# Side-chain replacements in a minibinder against a DUF6036 protein

The target was a DUF6036 domain-containing protein. Its site consisted of an exposed β-strand edge, the loops around it and a neighbouring helical region.

Target sequence: MIFEQDFTDFVQLLNDHQVKYMVVGAYALSFHGRPRHTGDLDIWIKPDAENAGKMVKVIAEFGFGQLGLAEEDFLRENYVTQLGYPPLRIDILNAISGVDFDEAYNTRLETEIDGLEISFISANDLIRNKRNVGRPKDIGDIEALEKLKKQQGDEPTQRKRGLRR

Starting sequence of the 80-residue minibinder: MTLERRFRRLERPYRDVRFRRRPVPGTDAAVLTAVARDADGNEVTFRLLAEDDVLLGYVEIGRNPDGDPDASAPDLSALR

Nothing was measured experimentally; all structures and effects on binding were computational predictions.

In the starting model, binder strand 4 paired with the target's strand edge, with backbone hydrogen bonds joining binder Y58, E60 and G62 to target G84, Q82 and V80. Binder V31, R47 and V59 gathered around target L67, while the loop after strand 4 reached toward target V133 and R135. Each variant carried one replacement and was compared with the running best, initially the starting design.

## R to D at position 80

Replacing R with D at position 80 was predicted to be deleterious. At the binder's C terminus, R80 had rested against target Y85 and P86. The shorter aspartate only grazed P86, and binder L55 also lost contact with target Y85. Arginine's long aliphatic segment probably suited these two rings better than a compact carboxylate did. R80 was retained.

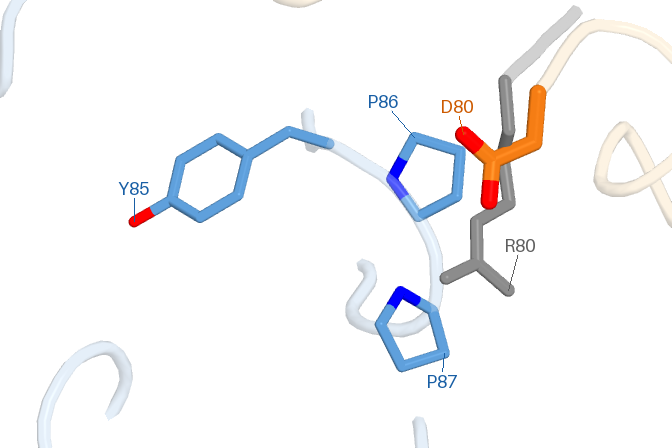
R to D at binder position 80, with the old side chain in gray, the new one in orange, and target Y85, P86 and P87 in blue. In every panel, a dashed line is a polar contact in that particular model; the text follows the consensus of the predictions, so the two can differ.

## Y to K at position 58

The change from Y to K at position 58, in strand 4, was predicted to be strongly deleterious. Tyrosine had spread across target L83, G84, Y85, P86 and R89. Lysine preserved the backbone pairing and added a hydrogen bond to the backbone of target G84, but its packing was confined to G84 and Y85. Binder L55 and L76 also lost contact with target P86. A flexible, positive side chain may have been poorly suited to this largely nonpolar patch beside target R89, and the variant was discarded.

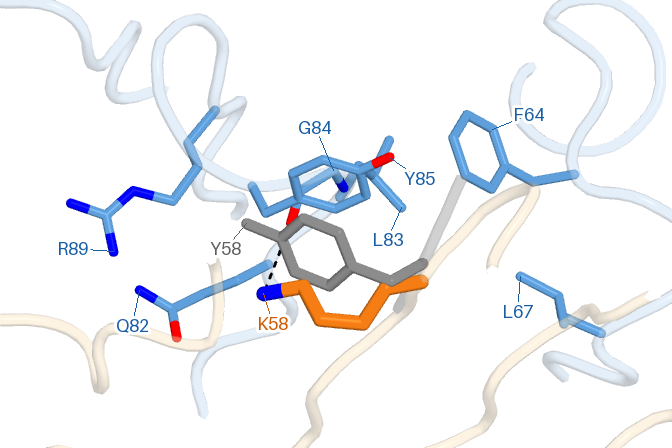
Y to K at binder position 58, shown with target residues including L83, G84, Y85 and R89.

## L to F at position 48

A neutral effect was predicted for L to F at position 48, in strand 3. Both residues made only marginal contact with target L67, and the rest of the interface was unchanged. The larger hydrophobic side chain was apparently accommodated without offering the target anything new, so leucine stayed.

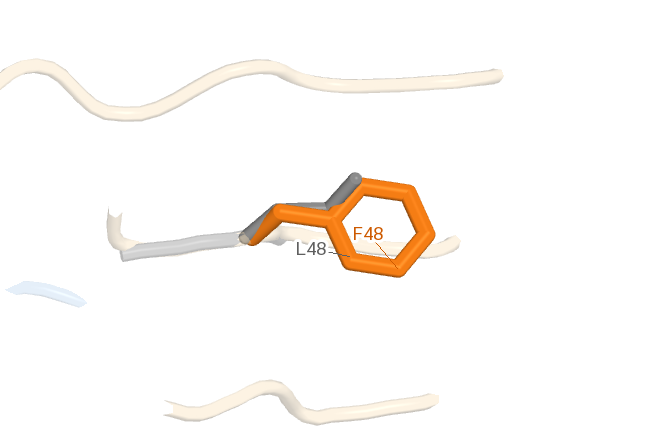
L to F at binder position 48, with no target residue near enough to be drawn.

## L to S at position 48

The replacement of L with S at position 48 was predicted to be strongly deleterious. Serine, like leucine, scarcely reached target L67, so direct contact did not explain the result. The losses lay elsewhere: binder L55 separated from target Y85, and binder Y58 and L76 from target P86. One interpretation is that hydrophobic bulk here supported the binder's own fold, which a small polar residue could not do. The running best was unchanged.

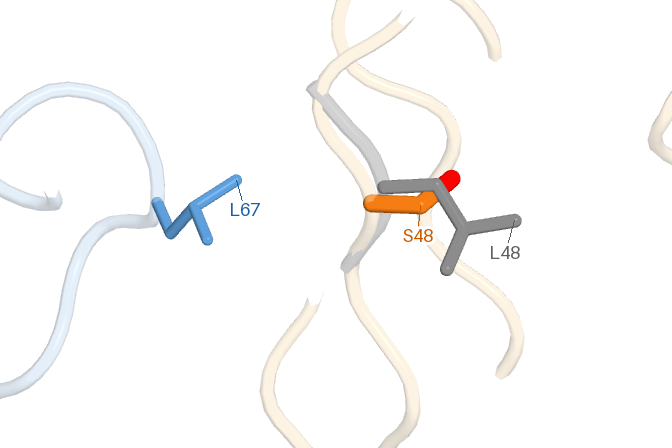
L to S at binder position 48, shown with target L67.

## Y to V at position 58

For Y to V at position 58, the predicted effect was deleterious. Valine maintained the backbone hydrogen bond to target G84 but reproduced none of tyrosine's packing. Although neighbouring binder V59 gained contacts with target F64 and L83, these evidently did not compensate. Valine was probably too short to reach across the target loop, and it was not adopted.

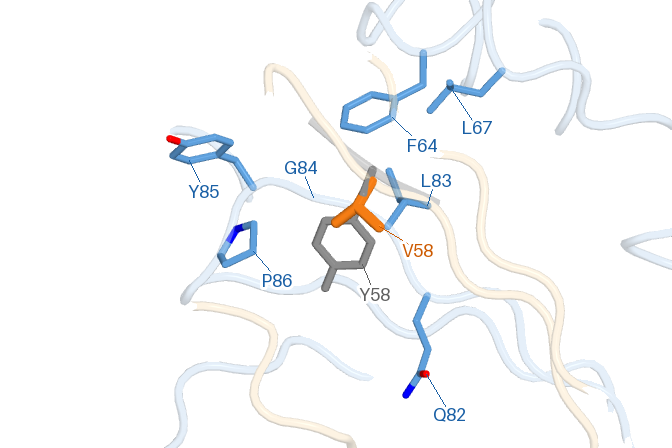
Y to V at binder position 58, shown with target residues including F64, L83, G84, Y85 and P86.

## I to M at position 61

Exchanging I for M at position 61, in strand 4, was predicted to be deleterious. Isoleucine had lain against target L69 and Y79. Methionine kept L69 but traded Y79 for target D73 and T81, giving a nonpolar side chain more polar neighbours. Losing the aromatic partner, together with the β-branching that favors strands, may account for the penalty. I61 was kept.

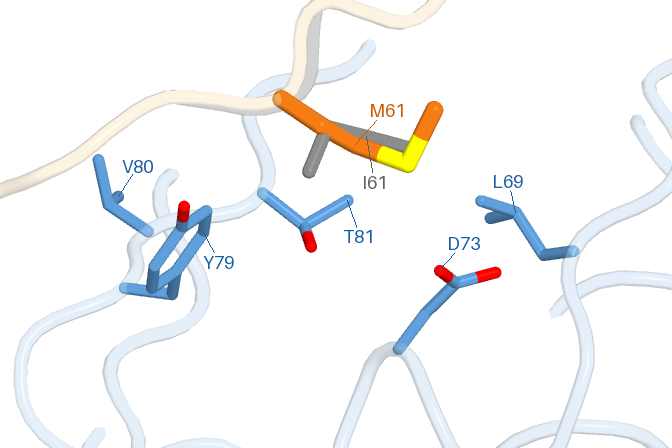
I to M at binder position 61, among target L69, D73, Y79, V80 and T81.

## V to F at position 31

The variant with V to F at position 31 was predicted to be strongly deleterious. Valine, in strand 2, had contacted target L67. With phenylalanine, the complex could not be modelled reliably, so no new contacts could be assigned. The ring may have been too large for the available space, although this remained conjecture. Valine stayed in the running best.

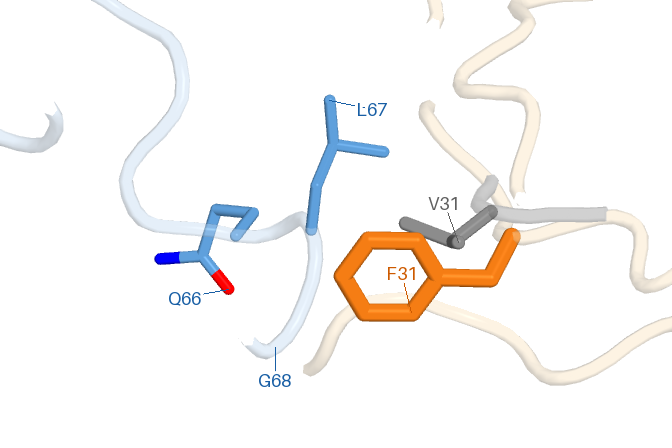
V to F at binder position 31, shown with target Q66, L67 and G68.

## R to H at position 63

Changing R to H at position 63, at the end of strand 4, was predicted to be neutral. Histidine preserved arginine's packing against target Y79, and both it and binder P65 gained contact with target N78. Meanwhile, binder L76 lost target P86. Either side chain seemed able to cover the tyrosine, suggesting that a full positive charge was unnecessary. R63 remained.

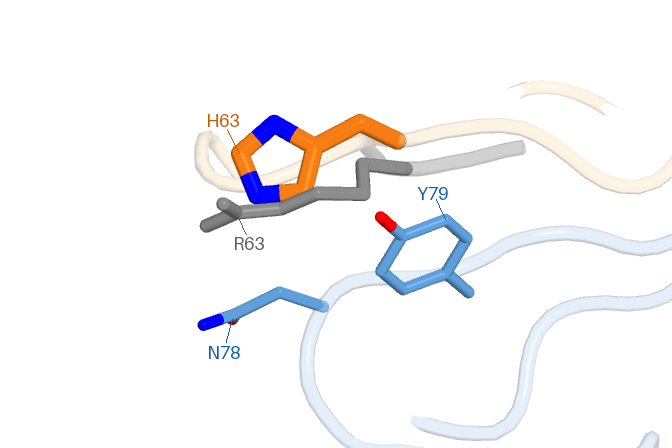
R to H at binder position 63, beside target N78 and Y79.

## L to M at position 48

The prediction for L to M at position 48 was neutral. Methionine had the same glancing contact with target L67 as leucine, which was retained. Taken with the phenylalanine and serine variants, this suggested that the position needed a sizeable hydrophobic residue but was tolerant of its shape.

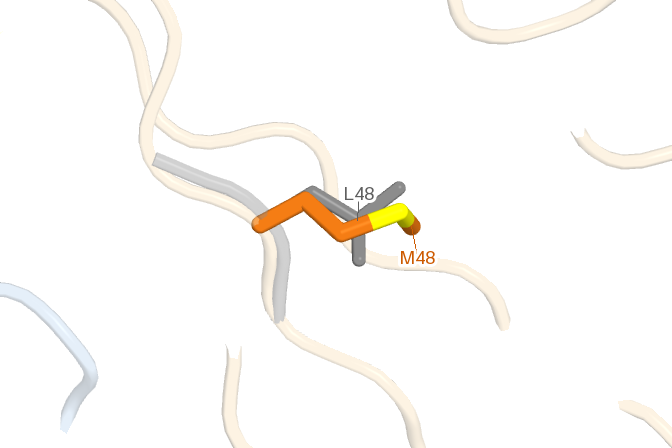
L to M at binder position 48, with no target residue within drawing range.

## E to T at position 60

Replacing E with T at position 60, in strand 4, was predicted to be beneficial. Glutamate had paired with the backbone of target Q82 and packed against that residue. Threonine kept the pairing and made a further hydrogen bond to Q82 in place of the packing. Elsewhere, binder V59 reached target L83 and binder D70 formed a salt bridge with target K137, although binder L76 lost target P86.

Threonine is β-branched and favors an extended backbone, so it may have steadied the paired strand while presenting a hydroxyl to a polar neighbour. This variant became the running best, and T60 was carried forward.

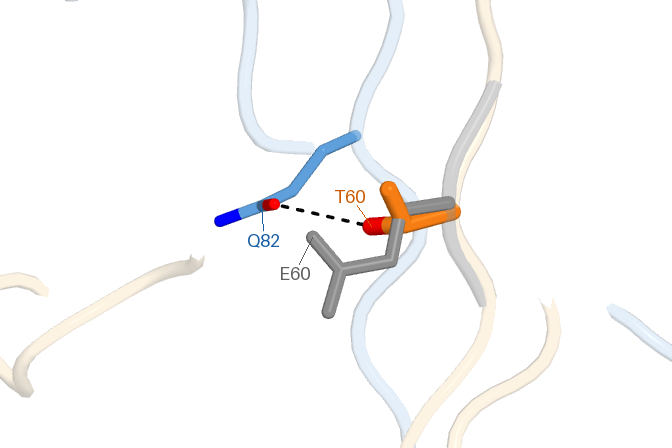
E to T at binder position 60, shown with target Q82.

## Y to L at position 58

With T60 in place, Y to L at position 58 was predicted to be neutral. Tyrosine had covered target L83 through P86, whereas leucine packed only against Y85 and kept the backbone bond to G84. Other contacts shifted in both directions: binder V59 gained target F64, for example, while binder T60 lost its extra hydrogen bond to target Q82.

Leucine reaches farther than valine and lacks lysine's charge, which may explain why it was tolerated, although those variants were made before T60 was introduced. Tyrosine was retained.

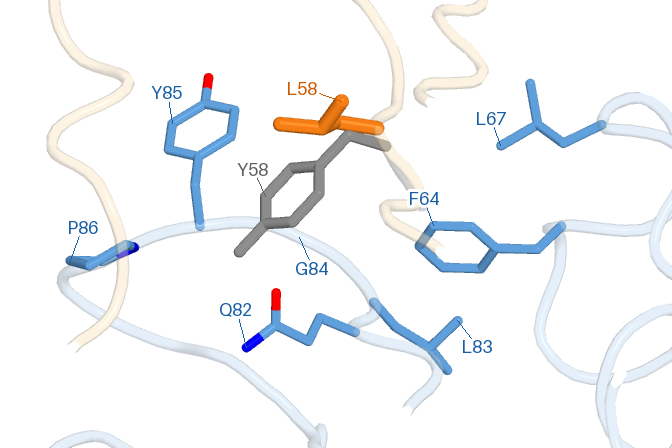
Y to L at binder position 58, shown with target residues including Q82, L83, G84, Y85 and P86.

## A to I at position 71

A neutral outcome was predicted for A to I at position 71, in the loop after strand 4. Alanine had made no persistent contact. Isoleucine packed against target V80, D91 and L93, and its backbone formed a hydrogen bond to target R89. However, binder P69 lost target L93 and I96 while gaining N129, and binder Y58 lost target L83. The new packing may simply have displaced existing packing, and the replacement was not carried forward.

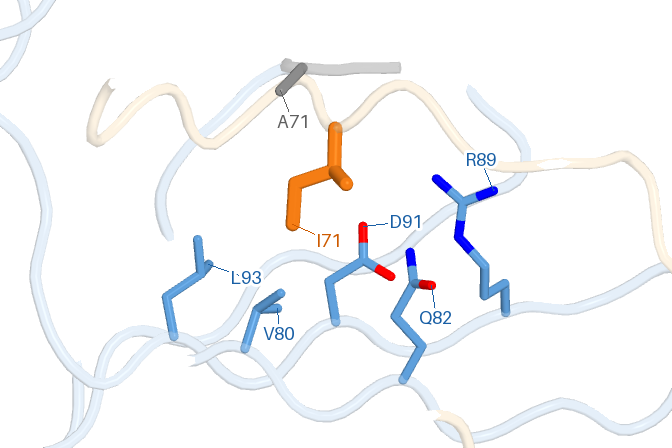
A to I at binder position 71, among target V80, Q82, R89, D91 and L93.

## S to D at position 72

The change from S to D at position 72 was predicted to be neutral. Neither loop residue engaged the target consistently, and the only contact lost was between binder P69 and target L93. The added charge probably faced solvent, where it had little influence. Serine stayed.

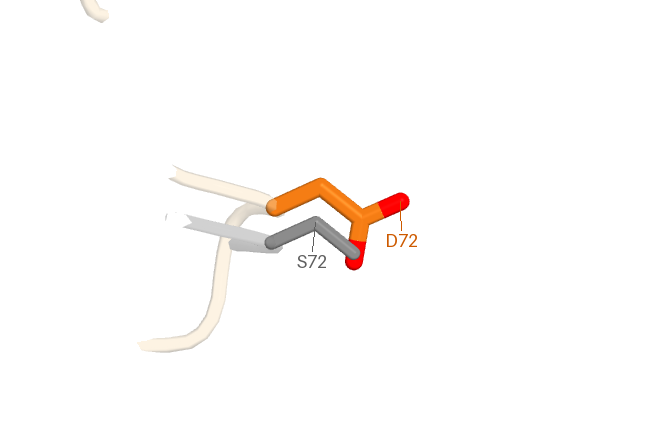
S to D at binder position 72, with no target residue close enough to appear.

## A to L at position 73

Exchanging A for L at position 73, in the same loop, was predicted to be beneficial. Alanine had only brushed target Q82 and R89, whereas leucine settled against target V80 and Q82. Binder D75 gained a salt bridge with target R89, and binder P69 reached target G25. In return, binder Y58 lost target L83 and Y85, and binder T60 lost its extra hydrogen bond to target Q82.

The longer nonpolar side chain plausibly anchored the loop on the face of the target strand, covering the valine and the aliphatic part of the glutamine. This variant, carrying T60 and L73, became the running best.

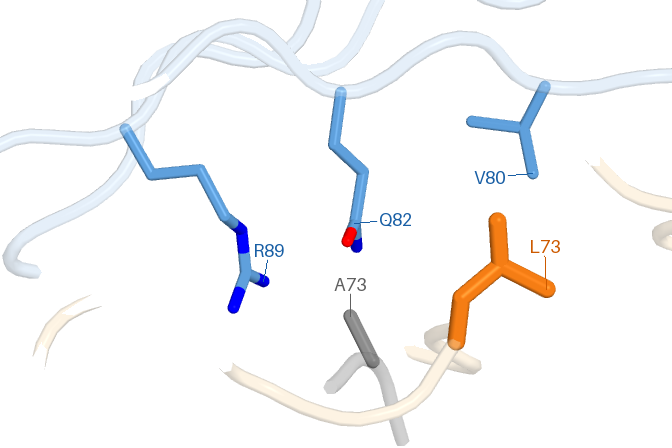
A to L at binder position 73, shown with target V80, Q82 and R89.

## R to Y at position 47

A deleterious effect was predicted for R to Y at position 47, in strand 3. Arginine had lain against target L67 and formed hydrogen bonds to the backbone of target L67 and G68. Tyrosine packed against target L67 and L69 but made neither bond. Among other shifts, binder I61 lost target L69, and binder L55 and Y58 lost target P86. Arginine's ability to donate hydrogen bonds to exposed loop carbonyls probably mattered more than added ring packing. R47 was kept.

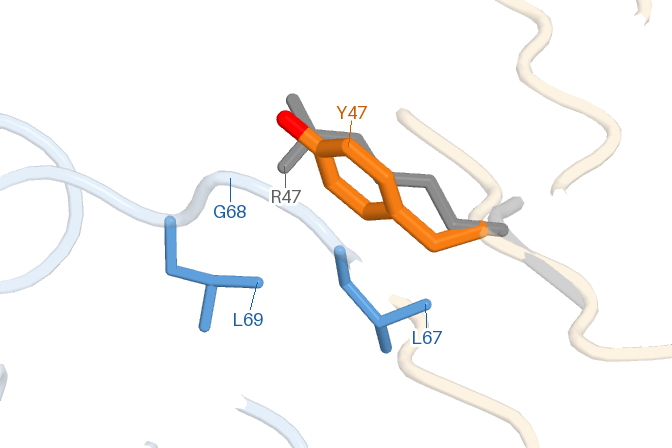
R to Y at binder position 47, beside target L67, G68 and L69.

## V to P at position 31

The replacement of V with P at position 31 was predicted to be strongly deleterious. In the running best, valine touched target Q66 and L67. Proline retained only L67, and nearby binder V24 shifted from target Q66 to G68. These modest changes did not readily explain so large an effect. Proline lacks a backbone NH and restricts backbone geometry, so it may have distorted strand 2. The variant was discarded.

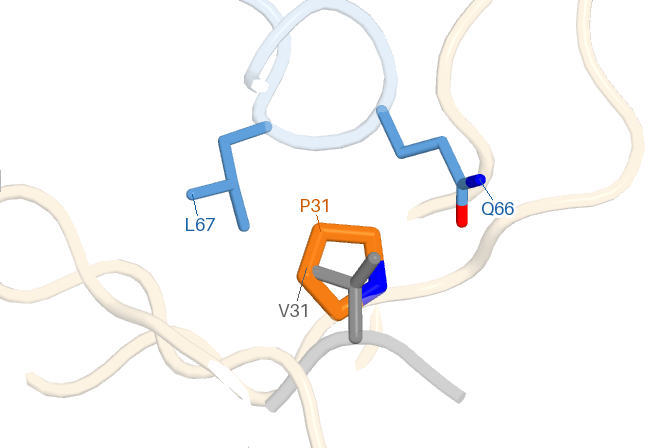
V to P at binder position 31, shown with target Q66 and L67.

## The final design

The best design overall combined E to T at position 60 with A to L at position 73. Relative to the start, the pair was predicted to be strongly beneficial, and the interface was modelled with confidence.

Final sequence: MTLERRFRRLERPYRDVRFRRRPVPGTDAAVLTAVARDADGNEVTFRLLAEDDVLLGYVTIGRNPDGDPDASLPDLSALR

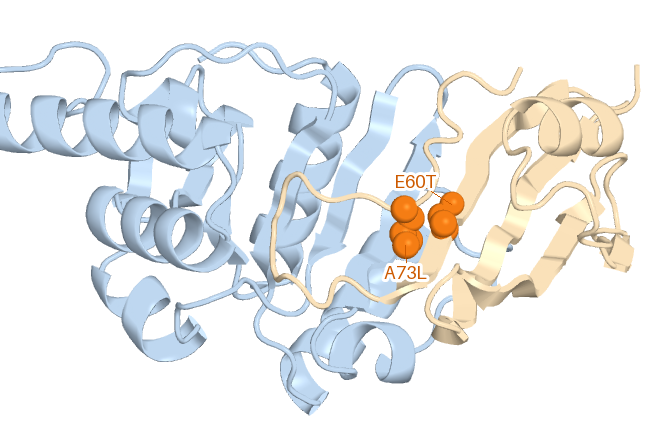
The whole final complex, with the target in pale blue, the binder in pale orange and the side chains that differ from the start as orange spheres.

## What the target wanted from a binder

The predictions favored a binder strand paired with target G84, Q82 and V80 through positions 58, 60 and 62. Along it, they favored a large uncharged residue at 58 (tyrosine or leucine), threonine over glutamate at 60, and isoleucine over methionine at 61. Position 63 accepted arginine or histidine.

Around target L67, the models preferred compact valine at binder position 31 and hydrogen-bonding arginine at 47, with hydrophobic bulk at 48 as probable support for the fold. In the binder's long loop, they favored leucine at 73 against target V80 and Q82, whereas extra packing at 71 or charge at 72 brought no net gain.

The predictions weighed most heavily against lysine at binder position 58, serine at 48, and phenylalanine or proline at 31. They also disfavored valine at 58, tyrosine at 47 and aspartate at 80, each of which gave up packing or hydrogen bonds to a target loop.